# A nanobody against holo-ACP synthase

The starting design is a nanobody of 115 residues, set against a group of helices and connecting loops on holo-ACP synthase from a Chloroflexota bacterium. All structures and outcomes here come from computer prediction rather than experiment. Residues are numbered sequentially along each chain, not by an antibody scheme.

Target: MPQPSGWGAGNTRQTKSPVTQHMDRLEVRTGIDLVRLAEFQHSLQDGGEALLRRLFHPSEVQGASVERLAGIFAAKEAAYKALSLPKGDWHVIEIRYTPDGKPSLAFGPEYDASRVVSCDLSISHHGEYVVASVVALLRA

Starting design: QVQLQESGGGLVQPGGSLRLSCAASGSISDIVLTGWYRQPPGKQREWVATIFNDGFTTYADSVKGRFAISRDNAKNTVYLQMNDLKPEDTAVYYCNAVGYNSKSWGQGTQVTVSS

This is the structural model for those sequences.
Amino acid sequence: MPQPSGWGAGNTRQTKSPVTQHMDRLEVRTGIDLVRLAEFQHSLQDGGEALLRRLFHPSEVQGASVERLAGIFAAKEAAYKALSLPKGDWHVIEIRYTPDGKPSLAFGPEYDASRVVSCDLSISHHGEYVVASVVALLRA
Amino acid sequence: QVQLQESGGGLVQPGGSLRLSCAASGSISDIVLTGWYRQPPGKQREWVATIFNDGFTTYADSVKGRFAISRDNAKNTVYLQMNDLKPEDTAVYYCNAVGYNSKSWGQGTQVTVSS
Repeated sequence: MPQPSGWGAGNTRQTKSPVTQHMDRLEVRTGIDLVRLAEFQHSLQDGGEALLRRLFHPSEVQGASVERLAGIFAAKEAAYKALSLPKGDWHVIEIRYTPDGKPSLAFGPEYDASRVVSCDLSISHHGEYVVASVVALLRA
Repeated sequence: QVQLQESGGGLVQPGGSLRLSCAASGSISDIVLTGWYRQPPGKQREWVATIFNDGFTTYADSVKGRFAISRDNAKNTVYLQMNDLKPEDTAVYYCNAVGYNSKSWGQGTQVTVSS
């Protein structure tokens, strides 16, 4: 017997094929980066405006301490590793902060984030170092 | 844009002191670092000291222990206190501010250390 109410199924659930194959698999990817503050500070001194523009969006620099900028840089490196982004494109990722100071990761329009189920990051600093970690859950 | 105005240069005897000022105006909110550079007669401009927007400071080896860079946020002014001055410190001193949208230089101020 046909389903009594199968018409008009405009929902987005697409599980008609065998769902155990590659299309249903989830991948966990991670990236981590450690930045020595003194080295980052020396890089900013040497690279100046050109380096700031290469590494950051205007929103990331406005009002940010150098320690925060180092954290944003570490977060981008960690995201780069987790998501296998092309080297040298630092603007594909924007790091934003909530009012509570929690960092979050936003993707630019040139990155196809359709496979990204979830992505989160953490940034920590202690003494001479800043570390960032990114965890992403992707559909295969 | 950021405009920078140096002041405080002059003629001083060896062992003396001077305080240079770099006053910033314009779009100052995006400045990440401010530095002092100097150009001795007949030589290339060389770095002296830097202060970052979080207060961290760095110095060239030749001035470490004699010069101190500082900032007064209320006046938007960066200072270079120069102590125990030597003839080798004779130069035109420039300040430089670096932010996202601009790299700005002041006009320079002459420091001459001689008897």

In CDR1, the nanobody's V32 and L33 rest against the target's leucines 44, 52 and 69. In CDR2, F52 and F56 lie against target Q41, while N53 hydrogen-bonds to the backbone of target A64 and V66. Nanobody W47 and T50 meet target Q45. CDR3 runs past target G48, E49 and R53, and its Y100 settles among target L52, R53, F56, H57, P58 and V61.

Each step alters the working design, the best one found up to that point, and is compared with it.

## V98->Q

With V98->Q in CDR3, predicted binding is improved. The valine touches target G48 and E49, where a loop leads into a helix. Glutamine stays against G48 and adds a hydrogen bond to the backbone of E49, although nanobody L33 loses touch with target L44. Backbone groups near a helix end often lack partners, and an amide can probably satisfy one that valine can only cover. Q98 enters the working design.

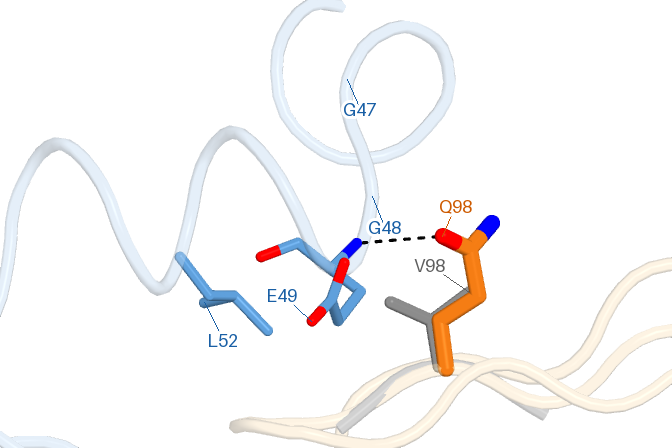
V98->Q beside target G48, E49 and L52, with the old side chain in gray, the new one in orange and target residues in blue. These views use one predicted model apiece and draw its polar contacts as dashes; a bond that most other predictions lack is treated as absent in the text.

## N53->G

The CDR2 change N53->G is predicted to be harmful. Asparagine hydrogen-bonds to the target backbone at A64 and V66, whereas glycine makes no lasting contact. Removing the side chain plausibly unfastens CDR2 from this stretch of the target, so N53 stays.

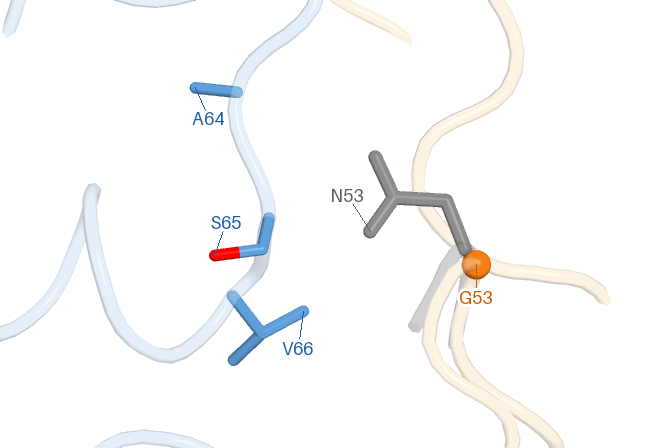
N53->G near target A64, S65 and V66.

## T58->I

T58->I, also in CDR2, is predicted to stabilize the complex. Threonine has no consistent contact with the target, but isoleucine leans against H42 and Q45, about a turn apart on one helix. Both are polar residues, yet the ring face and the glutamine's methylene groups offer surface that a slightly longer, nonpolar side chain can cover. The change is kept.

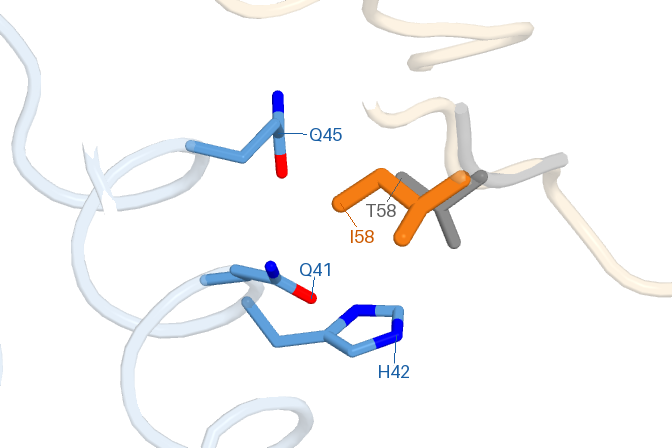
T58->I facing target Q41, H42 and Q45.

## D54->G and F56->T

The design carrying both D54->G and F56->T in CDR2 is expected to be a stronger binder. D54 lies against target S65 and V66 and hydrogen-bonds to the V66 backbone, while glycine merely grazes S65. At nanobody position 56, the phenylalanine against target Q41 gives way to a threonine that touches V66 and hydrogen-bonds to E67. Nanobody I58 now reaches Q41 too.

The new hydroxyl bond may help, as may removing a negative charge from the neighborhood of target E67. Neither change is tested alone, so the credit belongs to the pair, and both are carried forward.

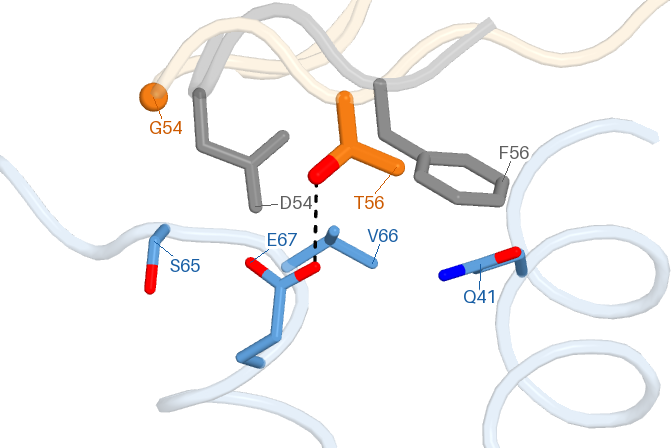
D54->G and F56->T with target Q41, S65, V66 and E67.

## Q98->L and N101->E

Combining Q98->L and N101->E in CDR3 gives a design predicted to bind far worse. Leucine touches target G48, E49 and L52 but cannot make the glutamine's bond to the E49 backbone. N101 hydrogen-bonds to target R53; glutamate does so only through its backbone, and the salt bridge one might expect does not appear. Nanobody S102 also loses its backbone bond to E49.

Elsewhere, nanobody L33 regains target L44 and the Y100 backbone bonds to R53, evidently without making up the loss. Disturbed polar contacts along CDR3 are a likely cause, though the two changes cannot be separated. Neither is kept.

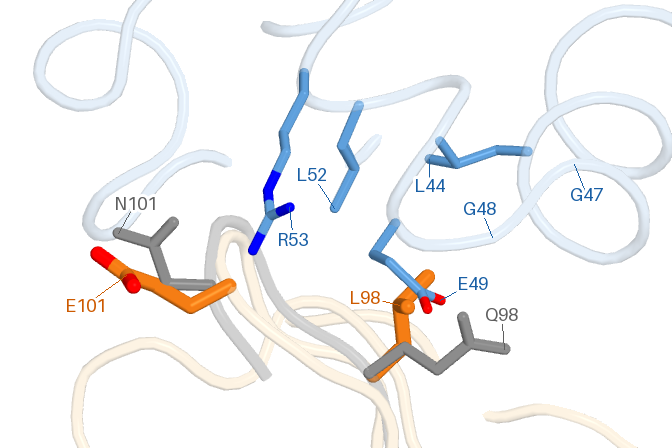
Q98->L and N101->E near target G48, E49, L52 and R53.

## Y100->F

Y100->F leaves predicted binding essentially unchanged. Phenylalanine sits among target L52, R53, H57, P58 and V61 much as tyrosine does, but loses contact with target F56, including the hydrogen bond to its backbone. The hydroxyl therefore seems to matter little while the ring is in place. With no gain from the swap, the working design retains Y100.

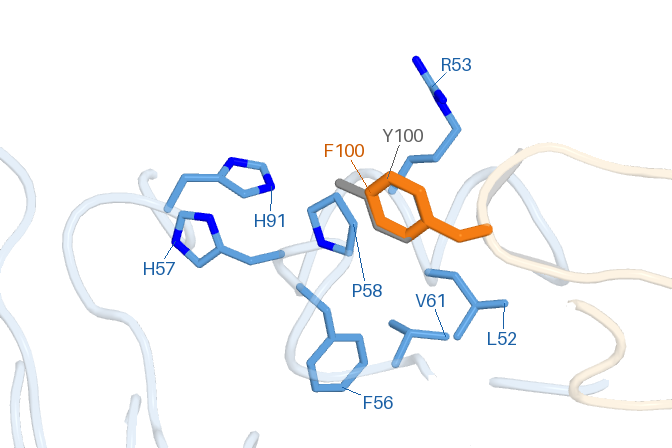
Y100->F among target L52, R53, F56, H57, P58 and V61.

## N53->K and T56->V

When N53->K and T56->V are made together, predicted binding is sharply reduced. The variant cannot be placed reliably on the target, so its contacts are unknown. In the working design, N53 touches target A64 and bonds to its backbone, and T56 touches V66 and bonds to E67. Lysine may be too long to replace the asparagine, and valine has threonine's shape without its hydroxyl. Either or both could be responsible, and the pair is dropped.

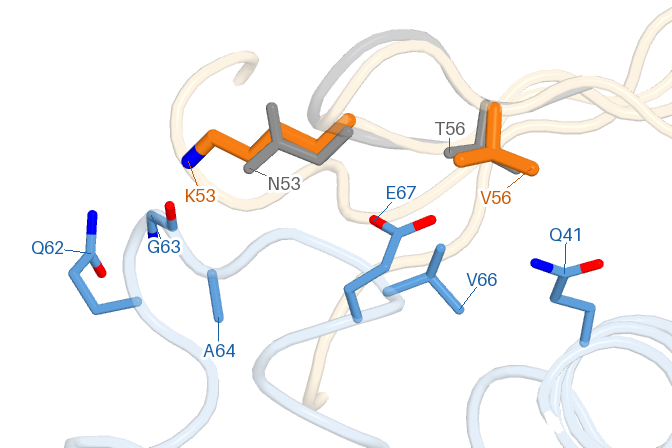
N53->K and T56->V, overlaid on the earlier design's pose, with target G63, A64, V66 and E67.

## F52->W and Q98->A

F52->W in CDR2 with Q98->A in CDR3 is predicted to destabilize the complex severely. Again no trustworthy arrangement emerges. Nanobody F52 normally nestles between target Q41, L44 and V66, a space that tryptophan might overfill. Alanine, meanwhile, has no amide to offer the backbone of target E49. The blame cannot be assigned to one change, and both are discarded.

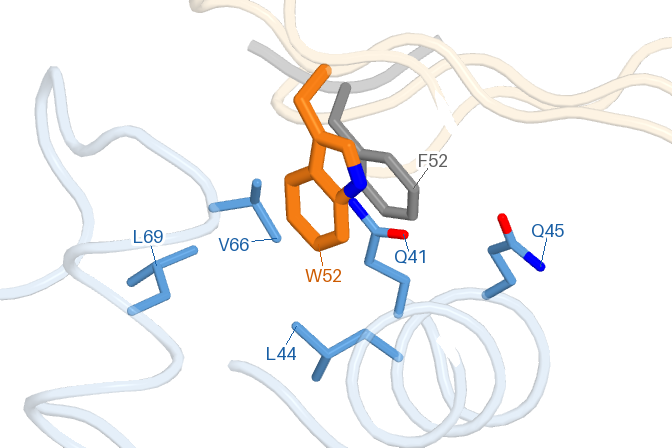
F52->W beside target Q41, L44, Q45, V66 and L69.

## I58->F

A much weaker binder is expected from I58->F. Isoleucine spans target Q41, H42 and Q45, whereas the ring touches Q41 and H42 but misses Q45. Nanobody W47 also loses target H42, and a regained bond from the Y100 backbone to target R53 does not compensate. Since isoleucine outdoes both threonine and phenylalanine, the site appears to select for shape as well as hydrophobicity. I58 remains.

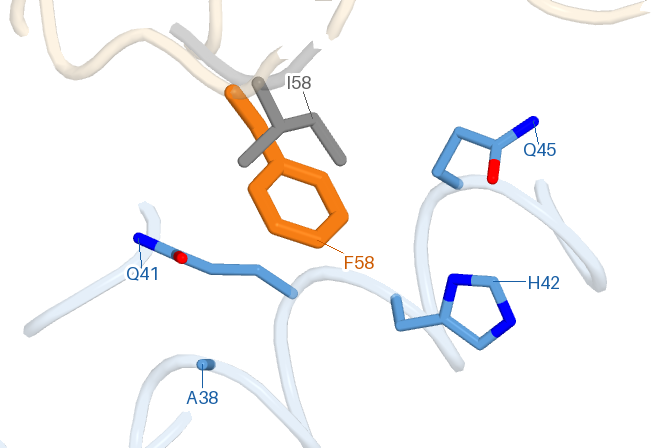
I58->F against target Q41, H42 and Q45.

## F52->P

F52->P is predicted to be very harmful. Proline still touches target Q41 and V66 but falls short of L44. The nanobody's framework also loosens its hold: Y37 and W47 lose their hydrogen bonds to target Q45, and W47 leaves H42.

CDR1 picks up contacts, with S29 bonding backbone to backbone with target G63, V32 meeting L69 and L33 meeting L44. The pattern suggests that, without the ring, the nanobody settles differently and at the framework's expense. The working design keeps F52.

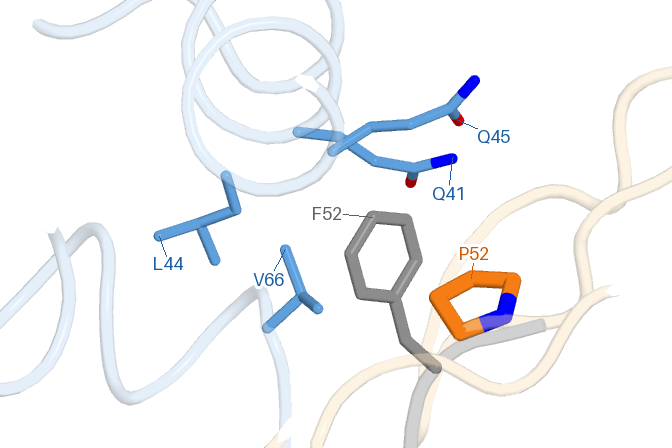
F52->P with target Q41, L44, Q45 and V66.

## Y100->S

For Y100->S, predicted binding is greatly reduced. The position of the nanobody on the target becomes uncertain. Serine has a hydroxyl but is far too short to span the hollow from target L52 to V61. Set beside the harmless phenylalanine swap, this suggests that the ring is the valuable part of the tyrosine. Serine is not adopted.

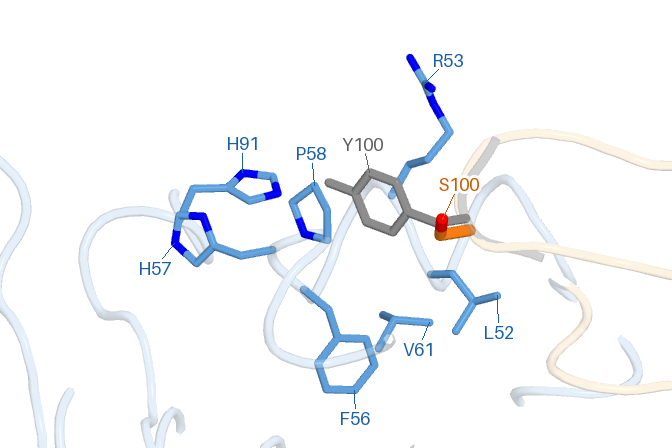
Y100->S, overlaid on the earlier design's pose, among target L52, R53, F56, H57, P58 and V61.

## G54->F and Y100->S

With G54->F and Y100->S together, the nanobody is predicted to bind much worse. No dependable structure of the complex results. G54 only brushes target S65, and where a ring there would lie is unknown. Because Y100->S alone already causes a loss of this kind, the step shows only that F54 does not rescue it. Both changes are set aside.

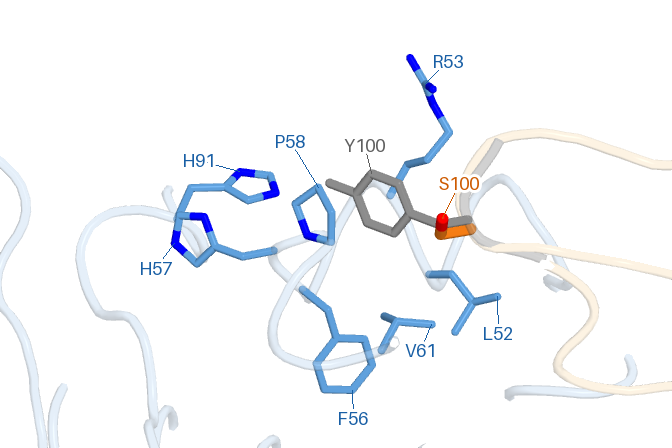
Y100->S from this pair, overlaid on the earlier design's pose, with target L52, R53, F56, H57, P58 and V61.

## Q98->V and Y100->F

The pair Q98->V and Y100->F is predicted to destabilize the complex. Valine touches target G48 and E49 without the bond to the E49 backbone, and nanobody L33 returns to target L44. Phenylalanine fills the tyrosine's site as before, minus the contact with target F56. Y100->F is neutral alone, so the loss most likely comes from position 98, mirroring the first step. The working design is left as it is.

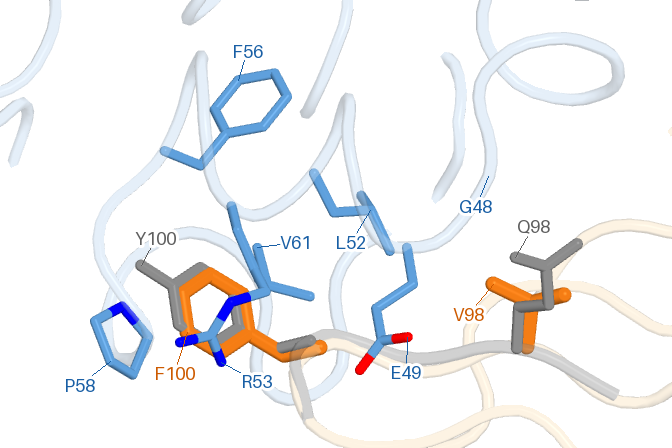
Q98->V and Y100->F with target G48, E49, L52, R53, F56, P58 and V61.

## Y100->E

Y100->E is expected to make a far weaker binder. The variant finds no well-defined seat on the target. Although target R53 borders the site, the tyrosine also lies against L52, F56, P58 and V61. A carboxylate is costly to bury among such nonpolar groups and probably cannot replace the ring's broad surface. The change is rejected.

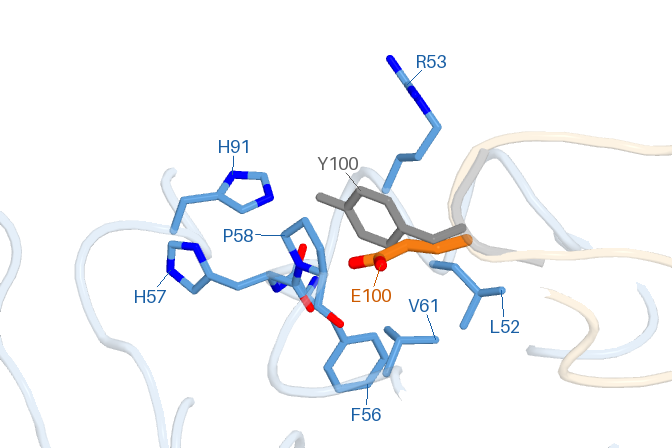
Y100->E, overlaid on the earlier design's pose, among target L52, R53, F56, H57, P58 and V61.

## Y100->I

Predicted binding is heavily reduced by Y100->I. Isoleucine holds none of the tyrosine's contacts, and the whole nanobody shifts. Its W47 leaves target H42, its T56 leaves V66, and its N101 no longer bonds to R53. Hydrophobicity alone thus seems insufficient, as a short, branched side chain lacks the reach and flat face of a ring. Y100 stays.

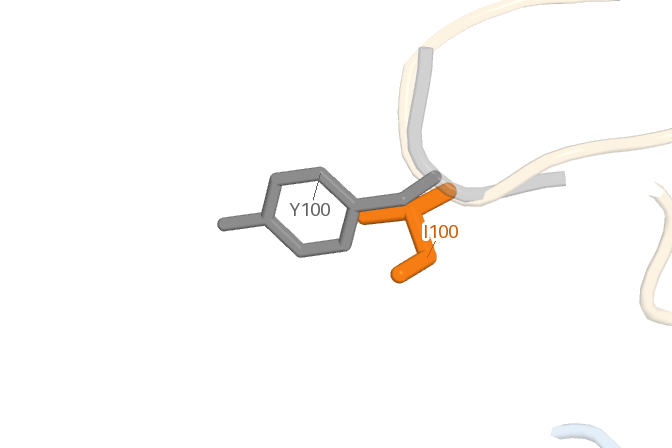
Y100->I, with the old binder overlaid on the new pose and no target residue near enough to be drawn.

## The resulting design

The best design overall carries D54->G, F56->T, T58->I and V98->Q. It is predicted to bind far better than the starting nanobody, and its interface is modelled with confidence.

Final design: QVQLQESGGGLVQPGGSLRLSCAASGSISDIVLTGWYRQPPGKQREWVATIFNGGTTIYADSVKGRFAISRDNAKNTVYLQMNDLKPEDTAVYYCNAQGYNSKSWGQGTQVTVSS

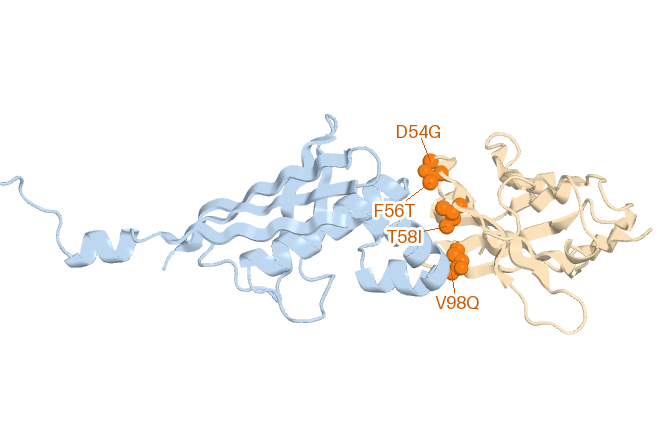
The whole final complex, with the target in pale blue, the nanobody in pale orange and the side chains that differ from the start as orange spheres.

## What this target wants from a binder

In CDR3, the predictions favor an aromatic ring at nanobody position 100, either tyrosine or phenylalanine, in the hollow lined by target L52, R53, H57, P58 and V61. At position 98 they favor glutamine, which can hydrogen-bond to the backbone of target E49.

In CDR2, they favor phenylalanine at 52 against target Q41, L44 and V66, asparagine at 53 for the backbone of target A64, and isoleucine at 58 along the helix bearing Q41, H42 and Q45. Glycine at 54 and threonine at 56, the latter bonding to target E67, are supported as a pair. Nanobody Y37, W47 and T50 all hydrogen-bond to target Q45 in the final model, though none is varied.

The predictions argue against small, acidic or branched aliphatic residues at nanobody position 100, valine at 98, proline at 52, glycine at 53 and phenylalanine at 58. Tryptophan at 52, lysine at 53, valine at 56, leucine or alanine at 98 and glutamate at 101 fare badly only in pairs, so they warrant caution without being individually ruled out.